# Mutations in an antibody Fv modelled against a Campylobacter DUF2442 protein

Target, a DUF2442 domain-containing protein from Campylobacter: MFCKITSVKALENYTLLIGFDDGKKFIYDILSLCEKFEVFRDLKTIKGLFKQVKIEPKGYALSWNSSIDISADEIYFGDTTKFVGG

Starting Fv: VH: QVQLVQSGAEVKKPGSSVKVSCKASGGTRPPYILSWVRQAPGQGLEWMGGIIHPRGTTNYAQKFQGRVTITADESTSTAYMELSSLRSEDTAVYYCAREERDYSRIRGRNRGYLEIWGQGTTVTVSS VL: QSALTQPASVSASPGQSITISCTGTSSDAELLDAVSWYQQHPGKAPKLLIFDVSKRASGVSHRFSGSKSGNTASLTISGLQAEDEADYYCASQDEDGDWVFGTGTKVTVL

The predicted pose of the binder on its target:
Amino acid sequence: MFCKITSVKALENYTLLIGFDDGKKFIYDILSLCEKFEVFRDLKTIKGLFKQVKIEPKGYALSWNSSIDISADEIYFGDTTKFVGG
Amino acid sequence: QVQLVQSGAEVKKPGSSVKVSCKASGGTRPPYILSWVRQAPGQGLEWMGGIIHPRGTTNYAQKFQGRVTITADESTSTAYMELSSLRSEDTAVYYCAREERDYSRIRGRNRGYLEIWGQGTTVTVSS
Amino acid sequence: QSALTQPASVSASPGQSITISCTGTSSDAELLDAVSWYQQHPGKAPKLLIFDVSKRASGVSHRFSGSKSGNTASLTISGLQAEDEADYYCASQDEDGDWVFGTGTKVTVL
């Protein structure tokens, strides 16, 4: 079964507020991804790119462009993910 | 090592319900995904649905929507599958299985695999 | 609707190699991107052999290997042994995360 994202909001300091279809909400830290995966470094270095985050069709991923995306499951089960309500 | 231990065999009449349990042991850290898969005699494997244990988020196969209820109990590390309005064609072995993902993949849709299986629970529906 | 088709049976003598095919429909082009393979002996639960097309599960013999080409995934068993006599299933998740199992293949060791 896949986790489904229904909302995303870019917050300060390269963090995301993410809501899922089960009503649960999480804070997700993009800075930790930049340290682990080189492809995410553009989110820090390209002005305005971080705020362009969108939910992919059906909600199974987030993307910023054709090269930068992340699965909903990585967010839901990720080690750096903080549960904040729902 | 993680193990899934299921409840014992059941004999049921048509129109009744069955509730099968699946207890996890061996140091598994929640949350994790459990799936329910059945196998009729001489037939293949059929997915029924899954749950995020213990958060309770479920997804059901369309064929079973409205007849299956999957639940979780965090305090006992146990998941349950209840199938209602039983028919003779529901005679099968019912398995729980833990769905895993390779989290080293960061990009794209991350499909899982069923790594750990319970021993199965035989449910016989006869008049 | 997604489906995975396997041959009903395959047989060979000890020491030979066999290949079991798993063919998807065109309705989900990504169905075979993350195929897993399961072995089931009579009266036993399925056991994971291969995940993510070609990765062996912990403790699985190197005699088992997986691959894919186009719309077909394959499980190969080299050096066939008597204990390999079992049913084999491919499986994957469709675009919504619902599990799709292959039709199953009975392997007979002659």

Binder residues are labelled HC (heavy chain) or LC (light chain) and numbered sequentially along each chain; unlabelled residues belong to the target. In the starting model, HC CDR2 and CDR3 met LC CDR3 around the N-terminal Met1 and Phe2. The site extended to Asp22, Lys24 and Phe26, to Phe37 and Phe40, to Lys58 and Tyr60, and along the acidic and aromatic stretch from Asp69 to Phe77.

All structures and changes in binding described here came from computation, not experiment. Each round was built on and compared with the current lead, initially the starting Fv.

## Loops around the target's N-terminus

Round 1 combined HC P31F, G108H and R111T. HC Pro31 had rested against Phe77, the HC Gly108 backbone had hydrogen-bonded to Asp69, and HC Arg111 had touched Phe2. Predicted affinity was lower. The variant could not be placed reliably, and no single mutation could be blamed.

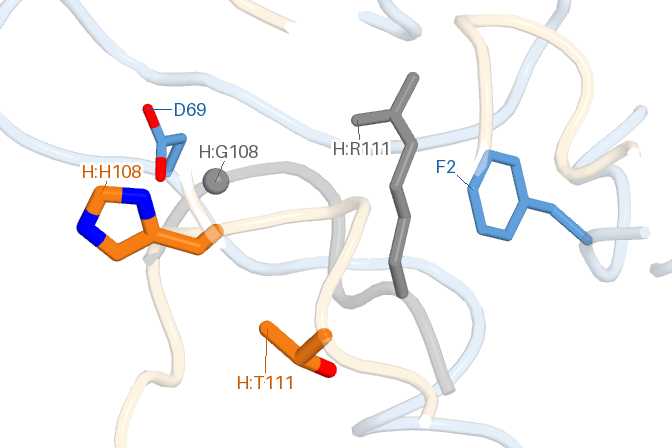
HC G108H and R111T near Phe2 and Asp69, with old side chains in gray, new ones in orange and target residues in blue. Each close-up shows one of several predicted models, with close polar atoms joined by dashes; only those that persist from model to model count as bonds in the text.

Round 2 made HC N59I, at an asparagine that lay against Met1. The modelled interaction got weaker. The new pose was uncertain, but a branched, nonpolar side chain may have suited this position poorly.

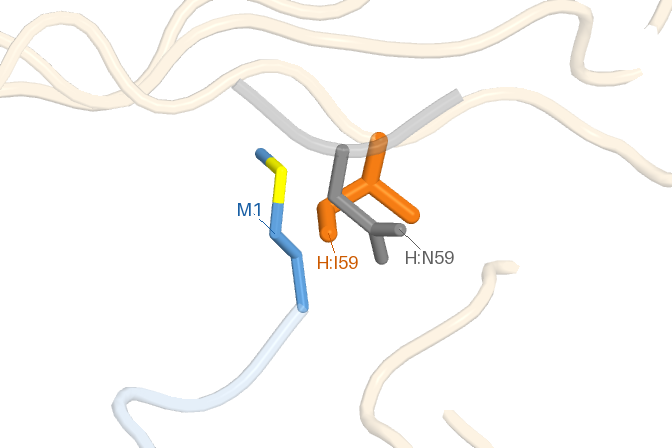
HC N59I beside Met1.

In round 3, LC G97R replaced a glycine whose backbone hydrogen-bonded to that of Met1. The mutation was predicted to weaken binding. No dependable pose emerged; so close an approach between backbones may have left little room for arginine.

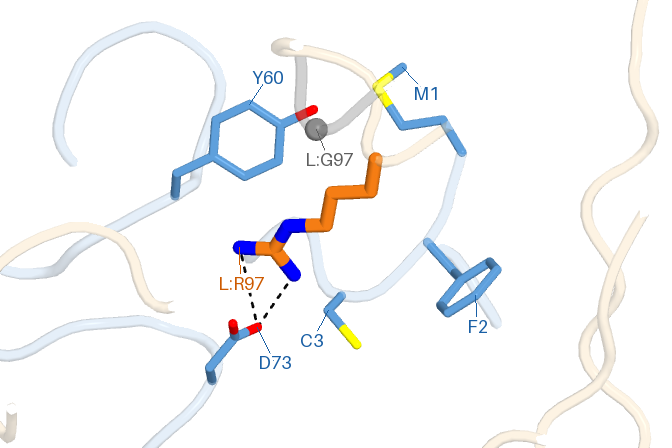
LC G97R with Met1, Phe2, Cys3, Tyr60 and Asp73.

Round 4 introduced HC G50I, HC G108F and LC G97L. These glycines had, respectively, grazed Met1, hydrogen-bonded to Asp69 and bonded to the Met1 backbone. The predicted effect was strongly negative. Added bulk may have crowded the interface, although the pose was unresolved and the mutations' effects were inseparable.

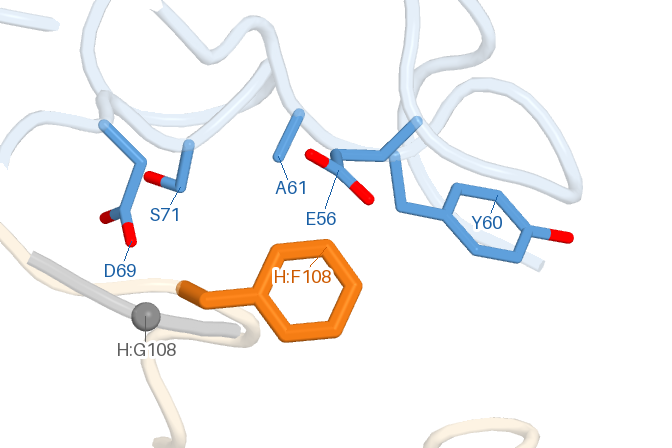
HC G108F with Glu56, Tyr60, Ala61, Asp69 and Ser71.

Round 5 tested LC G97A, adding only a methyl group beside the backbone bond to Met1. Predicted affinity was lower, and the binding mode was unclear. Either space was very tight or the loop needed a conformation that glycine adopts most easily.

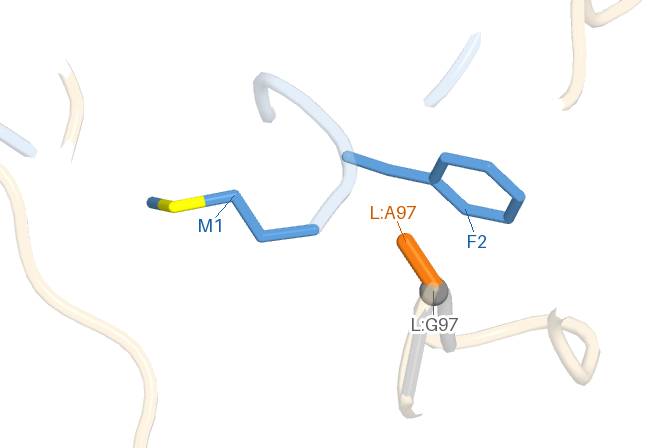
LC G97A, laid onto the earlier design's pose, near Met1 and Phe2.

Round 6 put an aromatic ring at the same Met1 contact with LC G97F. The modelled interaction got much weaker, again without a trustworthy pose. A rigid ring was presumably harder to accommodate than small alanine or flexible arginine.

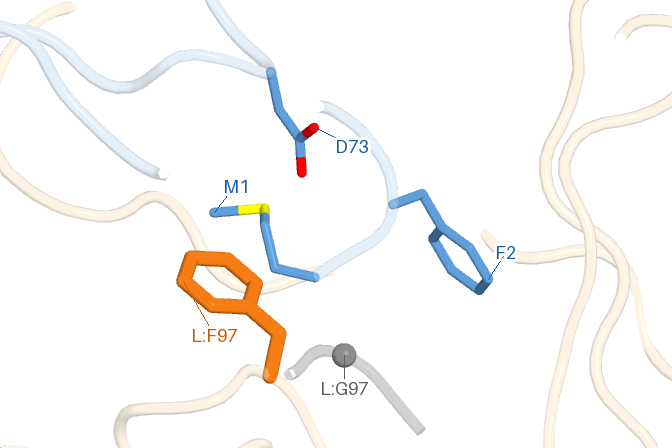
LC G97F with Met1, Phe2 and Asp73.

## HC CDR3 and neighbouring loops

In round 7, HC I106D replaced an isoleucine nestled against Phe37, Phe40, Ile70 and Glu74. The mutation was predicted to strengthen binding, and the variant became the current lead. The aspartate made no persistent target contact. HC Tyr103 gained contact with Asp73, including a hydrogen bond to its backbone, while HC Arg107 lost its salt bridge to Asp69. The benefit may therefore have come indirectly, from a rearranged loop.

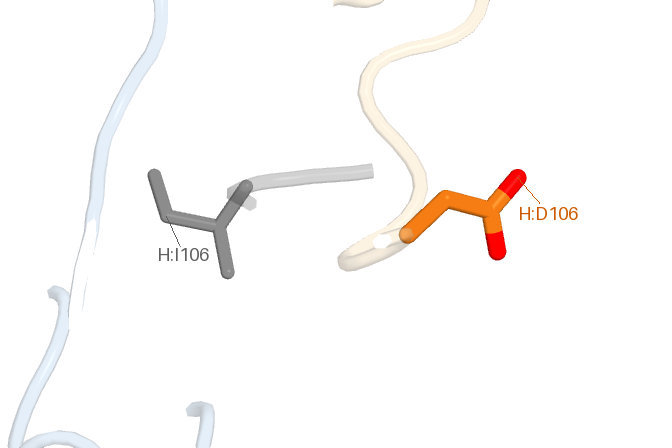
HC I106D, with the old binder laid onto the new pose and no target residue close enough to be drawn.

Round 8 made HC E99A, removing a glutamate that hydrogen-bonded to the Met1 backbone. Predicted affinity was much lower. Although no reliable pose was available, the carboxylate may have complemented the target's amino terminus or supported the base of the loop.

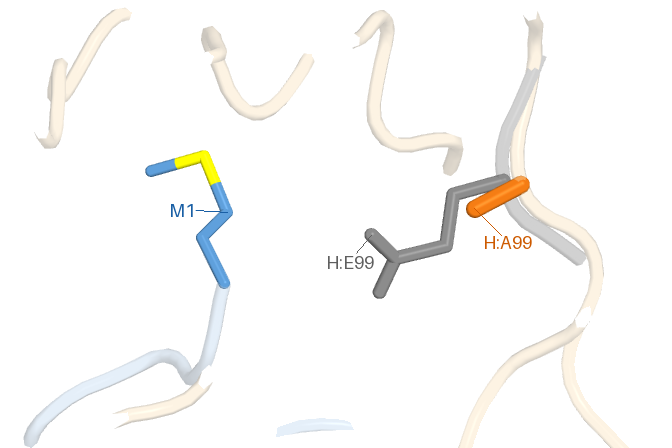
HC E99A, laid onto the earlier design's pose, beside Met1.

Round 9 combined HC Y103P, HC G108A and LC E95D. HC Tyr103 had contacted Asp73 and Glu74 and bonded to the Asp73 backbone, HC Gly108 now only brushed Asp69, and LC Glu95 had formed a salt bridge with Lys58. Together they were predicted to weaken binding greatly. The pose was undetermined; proline may have distorted the loop, or the shorter aspartate may have missed Lys58.

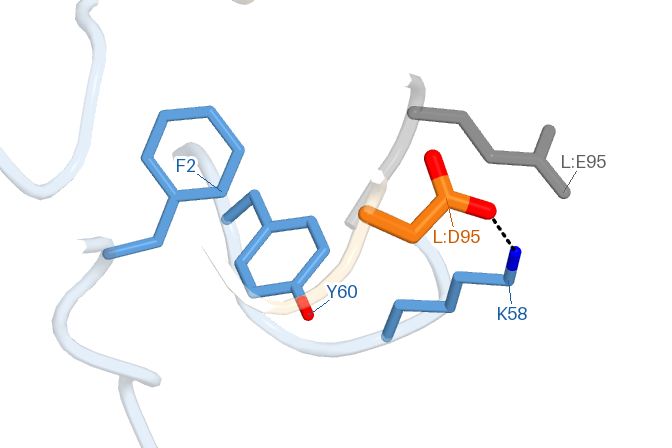
LC E95D with Phe2, Lys58 and Tyr60.

Round 10 brought together HC R55Y, Y103L and G108A. HC Arg55 had lain against Lys24 and Phe26, HC Tyr103 against Asp73 and Glu74, and HC Gly108 at the edge of Asp69. The predicted effect was positive, and all three were carried forward.

HC Tyr55 contacted Lys24, Phe26, Tyr76 and Phe83, and its backbone hydrogen-bonded to Lys24. HC Leu103 touched Asp73 and Phe77, whereas HC Ala108 had no lasting contact. Elsewhere, HC Arg105 gained a salt bridge to Asp69 and the LC Glu95 backbone bonded to Tyr60. HC Glu99 lost its bond to Met1, and LC Asp96 its links to Lys58 and Tyr60. A ring plausibly suited the aromatic patch better than a positive charge beside Lys24, but no mutation was isolated.

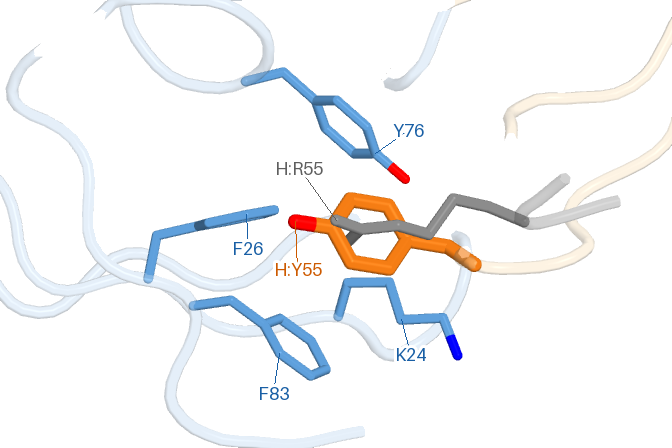
HC R55Y among Lys24, Phe26, Tyr76 and Phe83.

In round 11, HC R101I replaced an arginine that formed a salt bridge with Asp73, bonded to the Met1 backbone and touched Phe2 and Phe77. The modelled interaction got far weaker. Its geometry was uncertain, but isoleucine could supply neither the charge nor the reach of arginine.

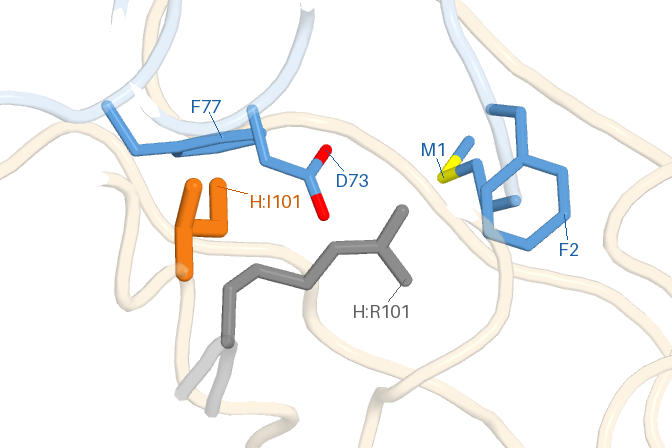
HC R101I, laid onto the earlier design's pose, with Met1, Phe2, Asp73 and Phe77.

## HC positions facing Met1

Round 12 tested HC G50W, at the glycine that only just reached Met1. Predicted affinity was far lower. The tryptophan did contact Phe2, but its bulk probably crowded the space around the N-terminus.

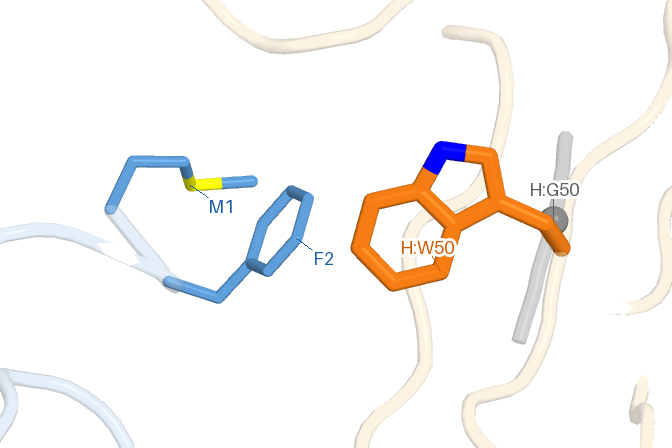
HC G50W near Met1 and Phe2.

Round 13 made HC R101D, reversing the charge that paired with Asp73 beside Met1, Phe2 and Phe77. The predicted effect was strongly negative, and the complex could not be modelled with confidence. Repulsion from Asp73 was plausible, though the large loss with isoleucine suggested that removing arginine was itself costly.

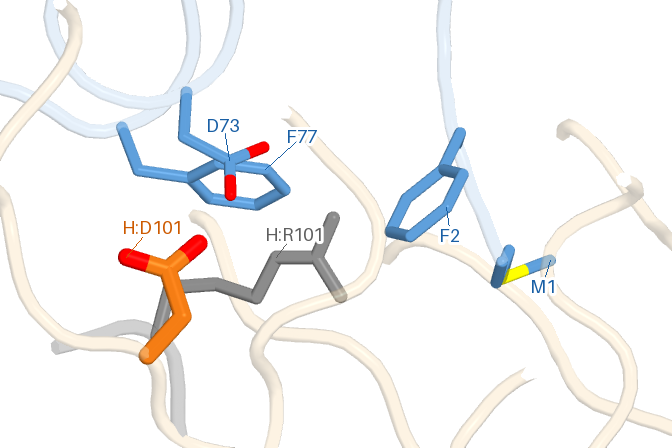
HC R101D, laid onto the earlier design's pose, with Met1, Phe2, Asp73 and Phe77.

In round 14, HC N59K replaced the asparagine next to Met1. The modelled interaction got stronger, making this variant the current lead. The lysine lay against Phe2, LC Glu95 gained contact with Tyr60, and LC Asp96 recovered its hydrogen bond to Tyr60. The HC Tyr55 backbone bond to Lys24 was lost. Unlike isoleucine, tested in an earlier background, lysine may have offered a flexible chain for Phe2 while keeping a polar tip.

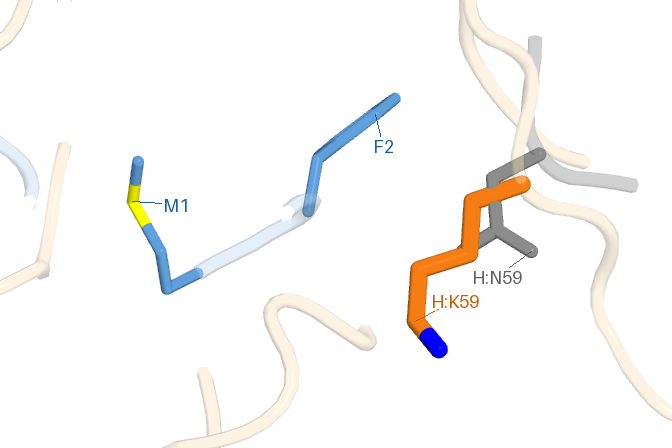
HC N59K near Met1 and Phe2.

## HC CDR3 along the acidic stretch

Round 15 made HC R105G. The arginine had contacted Phe37 and Phe40, formed salt bridges with Asp69 and Glu74, and bonded to the Asp69 backbone. Predicted affinity was lower. Glycine kept no stable contact, HC Arg109 left Ser71, and HC Asn110 lost its bonds to the Tyr60 and Asp73 backbones. The arginine thus appeared to steady the surrounding loop.

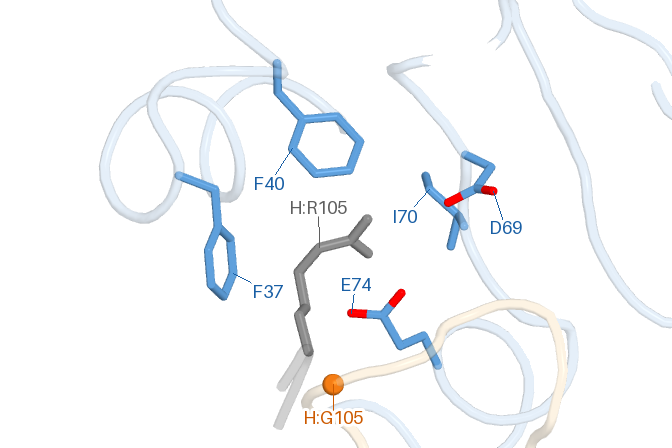
HC R105G with Phe37, Phe40, Asp69, Ile70 and Glu74.

Round 16 introduced HC N110R, where the asparagine touched Met1 and hydrogen-bonded to the backbones of Tyr60 and Asp73. The predicted effect was negative. The arginine reached Ser71 and paired with Glu74, but HC Arg109 lost both Ser71 and its salt bridge to Glu56. The new charge pair apparently did not compensate for asparagine's close polar fit.

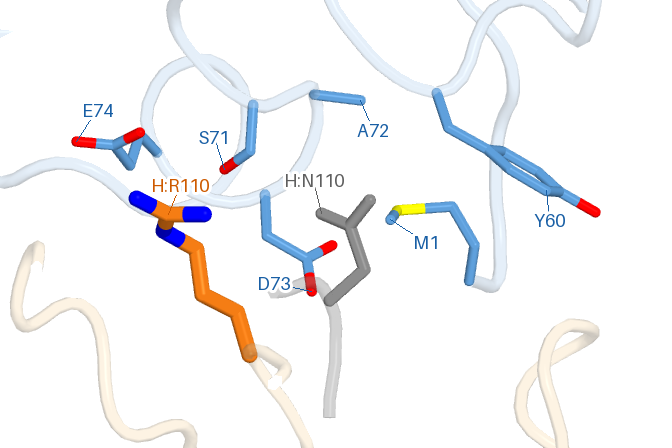
HC N110R with Met1, Tyr60, Ser71, Asp73 and Glu74.

## HC CDR2 along the Asp22 to Phe26 segment

In round 17, HC Y55F removed the hydroxyl from the ring contacting Lys24, Phe26, Tyr76 and Phe83. Predicted affinity was essentially unchanged, and tyrosine was retained. Phenylalanine kept the same partners, suggesting that the hydroxyl was dispensable. Elsewhere, HC Glu99 regained its bond to Met1, HC Asn110 touched Phe2 and LC Asp96 paired with Lys4, while LC contacts with Tyr60 were lost.

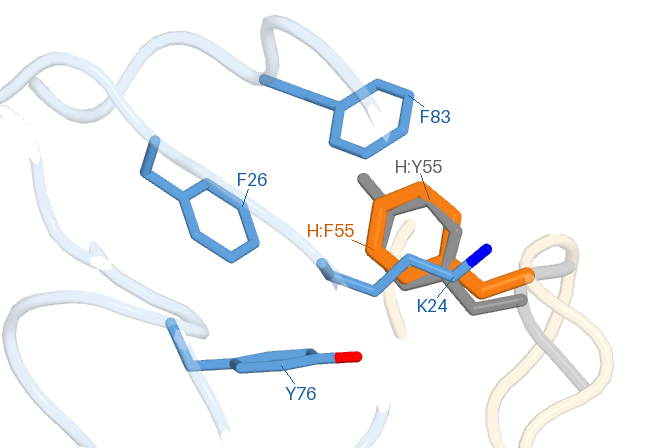
HC Y55F among Lys24, Phe26, Tyr76 and Phe83.

Round 18 tested HC T57I, at a threonine hydrogen-bonded to Asp22. The mutation was predicted to weaken binding sharply. Isoleucine touched Asp22 and Lys24 but could not form the bond, probably leaving the carboxylate against a nonpolar surface. HC Ile52 also lost Phe77, HC Arg105 lost its close contact with Glu74, and HC Asn110 touched Tyr60 without bonding to its backbone.

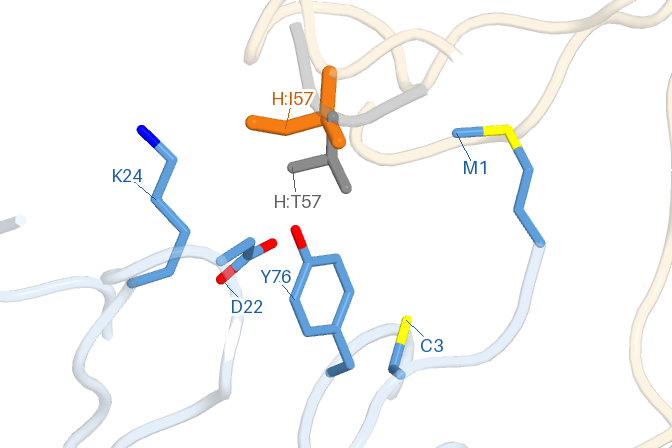
HC T57I with Met1, Cys3, Asp22, Lys24 and Tyr76.

## What the target wants from a binder

The best design came from round 14 and carried HC R55Y, N59K, Y103L, I106D and G108A. Its predicted affinity was much higher than that of the starting Fv, and its interface was modelled with confidence.

Final Fv: VH: QVQLVQSGAEVKKPGSSVKVSCKASGGTRPPYILSWVRQAPGQGLEWMGGIIHPYGTTKYAQKFQGRVTITADESTSTAYMELSSLRSEDTAVYYCAREERDLSRDRARNRGYLEIWGQGTTVTVSS VL: QSALTQPASVSASPGQSITISCTGTSSDAELLDAVSWYQQHPGKAPKLLIFDVSKRASGVSHRFSGSKSGNTASLTISGLQAEDEADYYCASQDEDGDWVFGTGTKVTVL

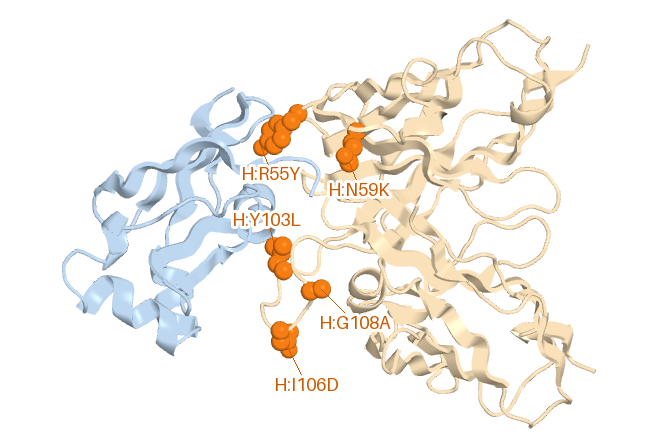
The final complex, with the target in pale blue, the binder in pale orange and side chains that differ from the start as orange spheres.

The predictions favored arginine at HC 101 for Asp73 and at HC 105 for Asp69 and Glu74, with short hydrogen-bonding side chains at HC 57 (threonine, for Asp22) and HC 110 (asparagine, for the target backbone). They also favored lysine at HC 59 beside Phe2 and glutamate at HC 99, although the latter's bond to Met1 came and went. At HC 55, tyrosine and phenylalanine served about equally against Phe26, Tyr76 and Phe83.

Aspartate was preferred to isoleucine at HC 106 despite making no steady contact, while HC Leu103 and HC Ala108 were supported only in combination. HC Pro31, HC Ile33 and HC Ile52 covered Phe77, HC Arg109 paired with Glu56 and Asp69, and LC Glu95 and LC Asp96 engaged the Lys58 and Tyr60 region, but none was tested alone.

The predictions argued against replacing glycine at LC 97, adding bulk at HC 50, and trading the polar contacts at HC 57 or HC 101 for hydrophobic ones.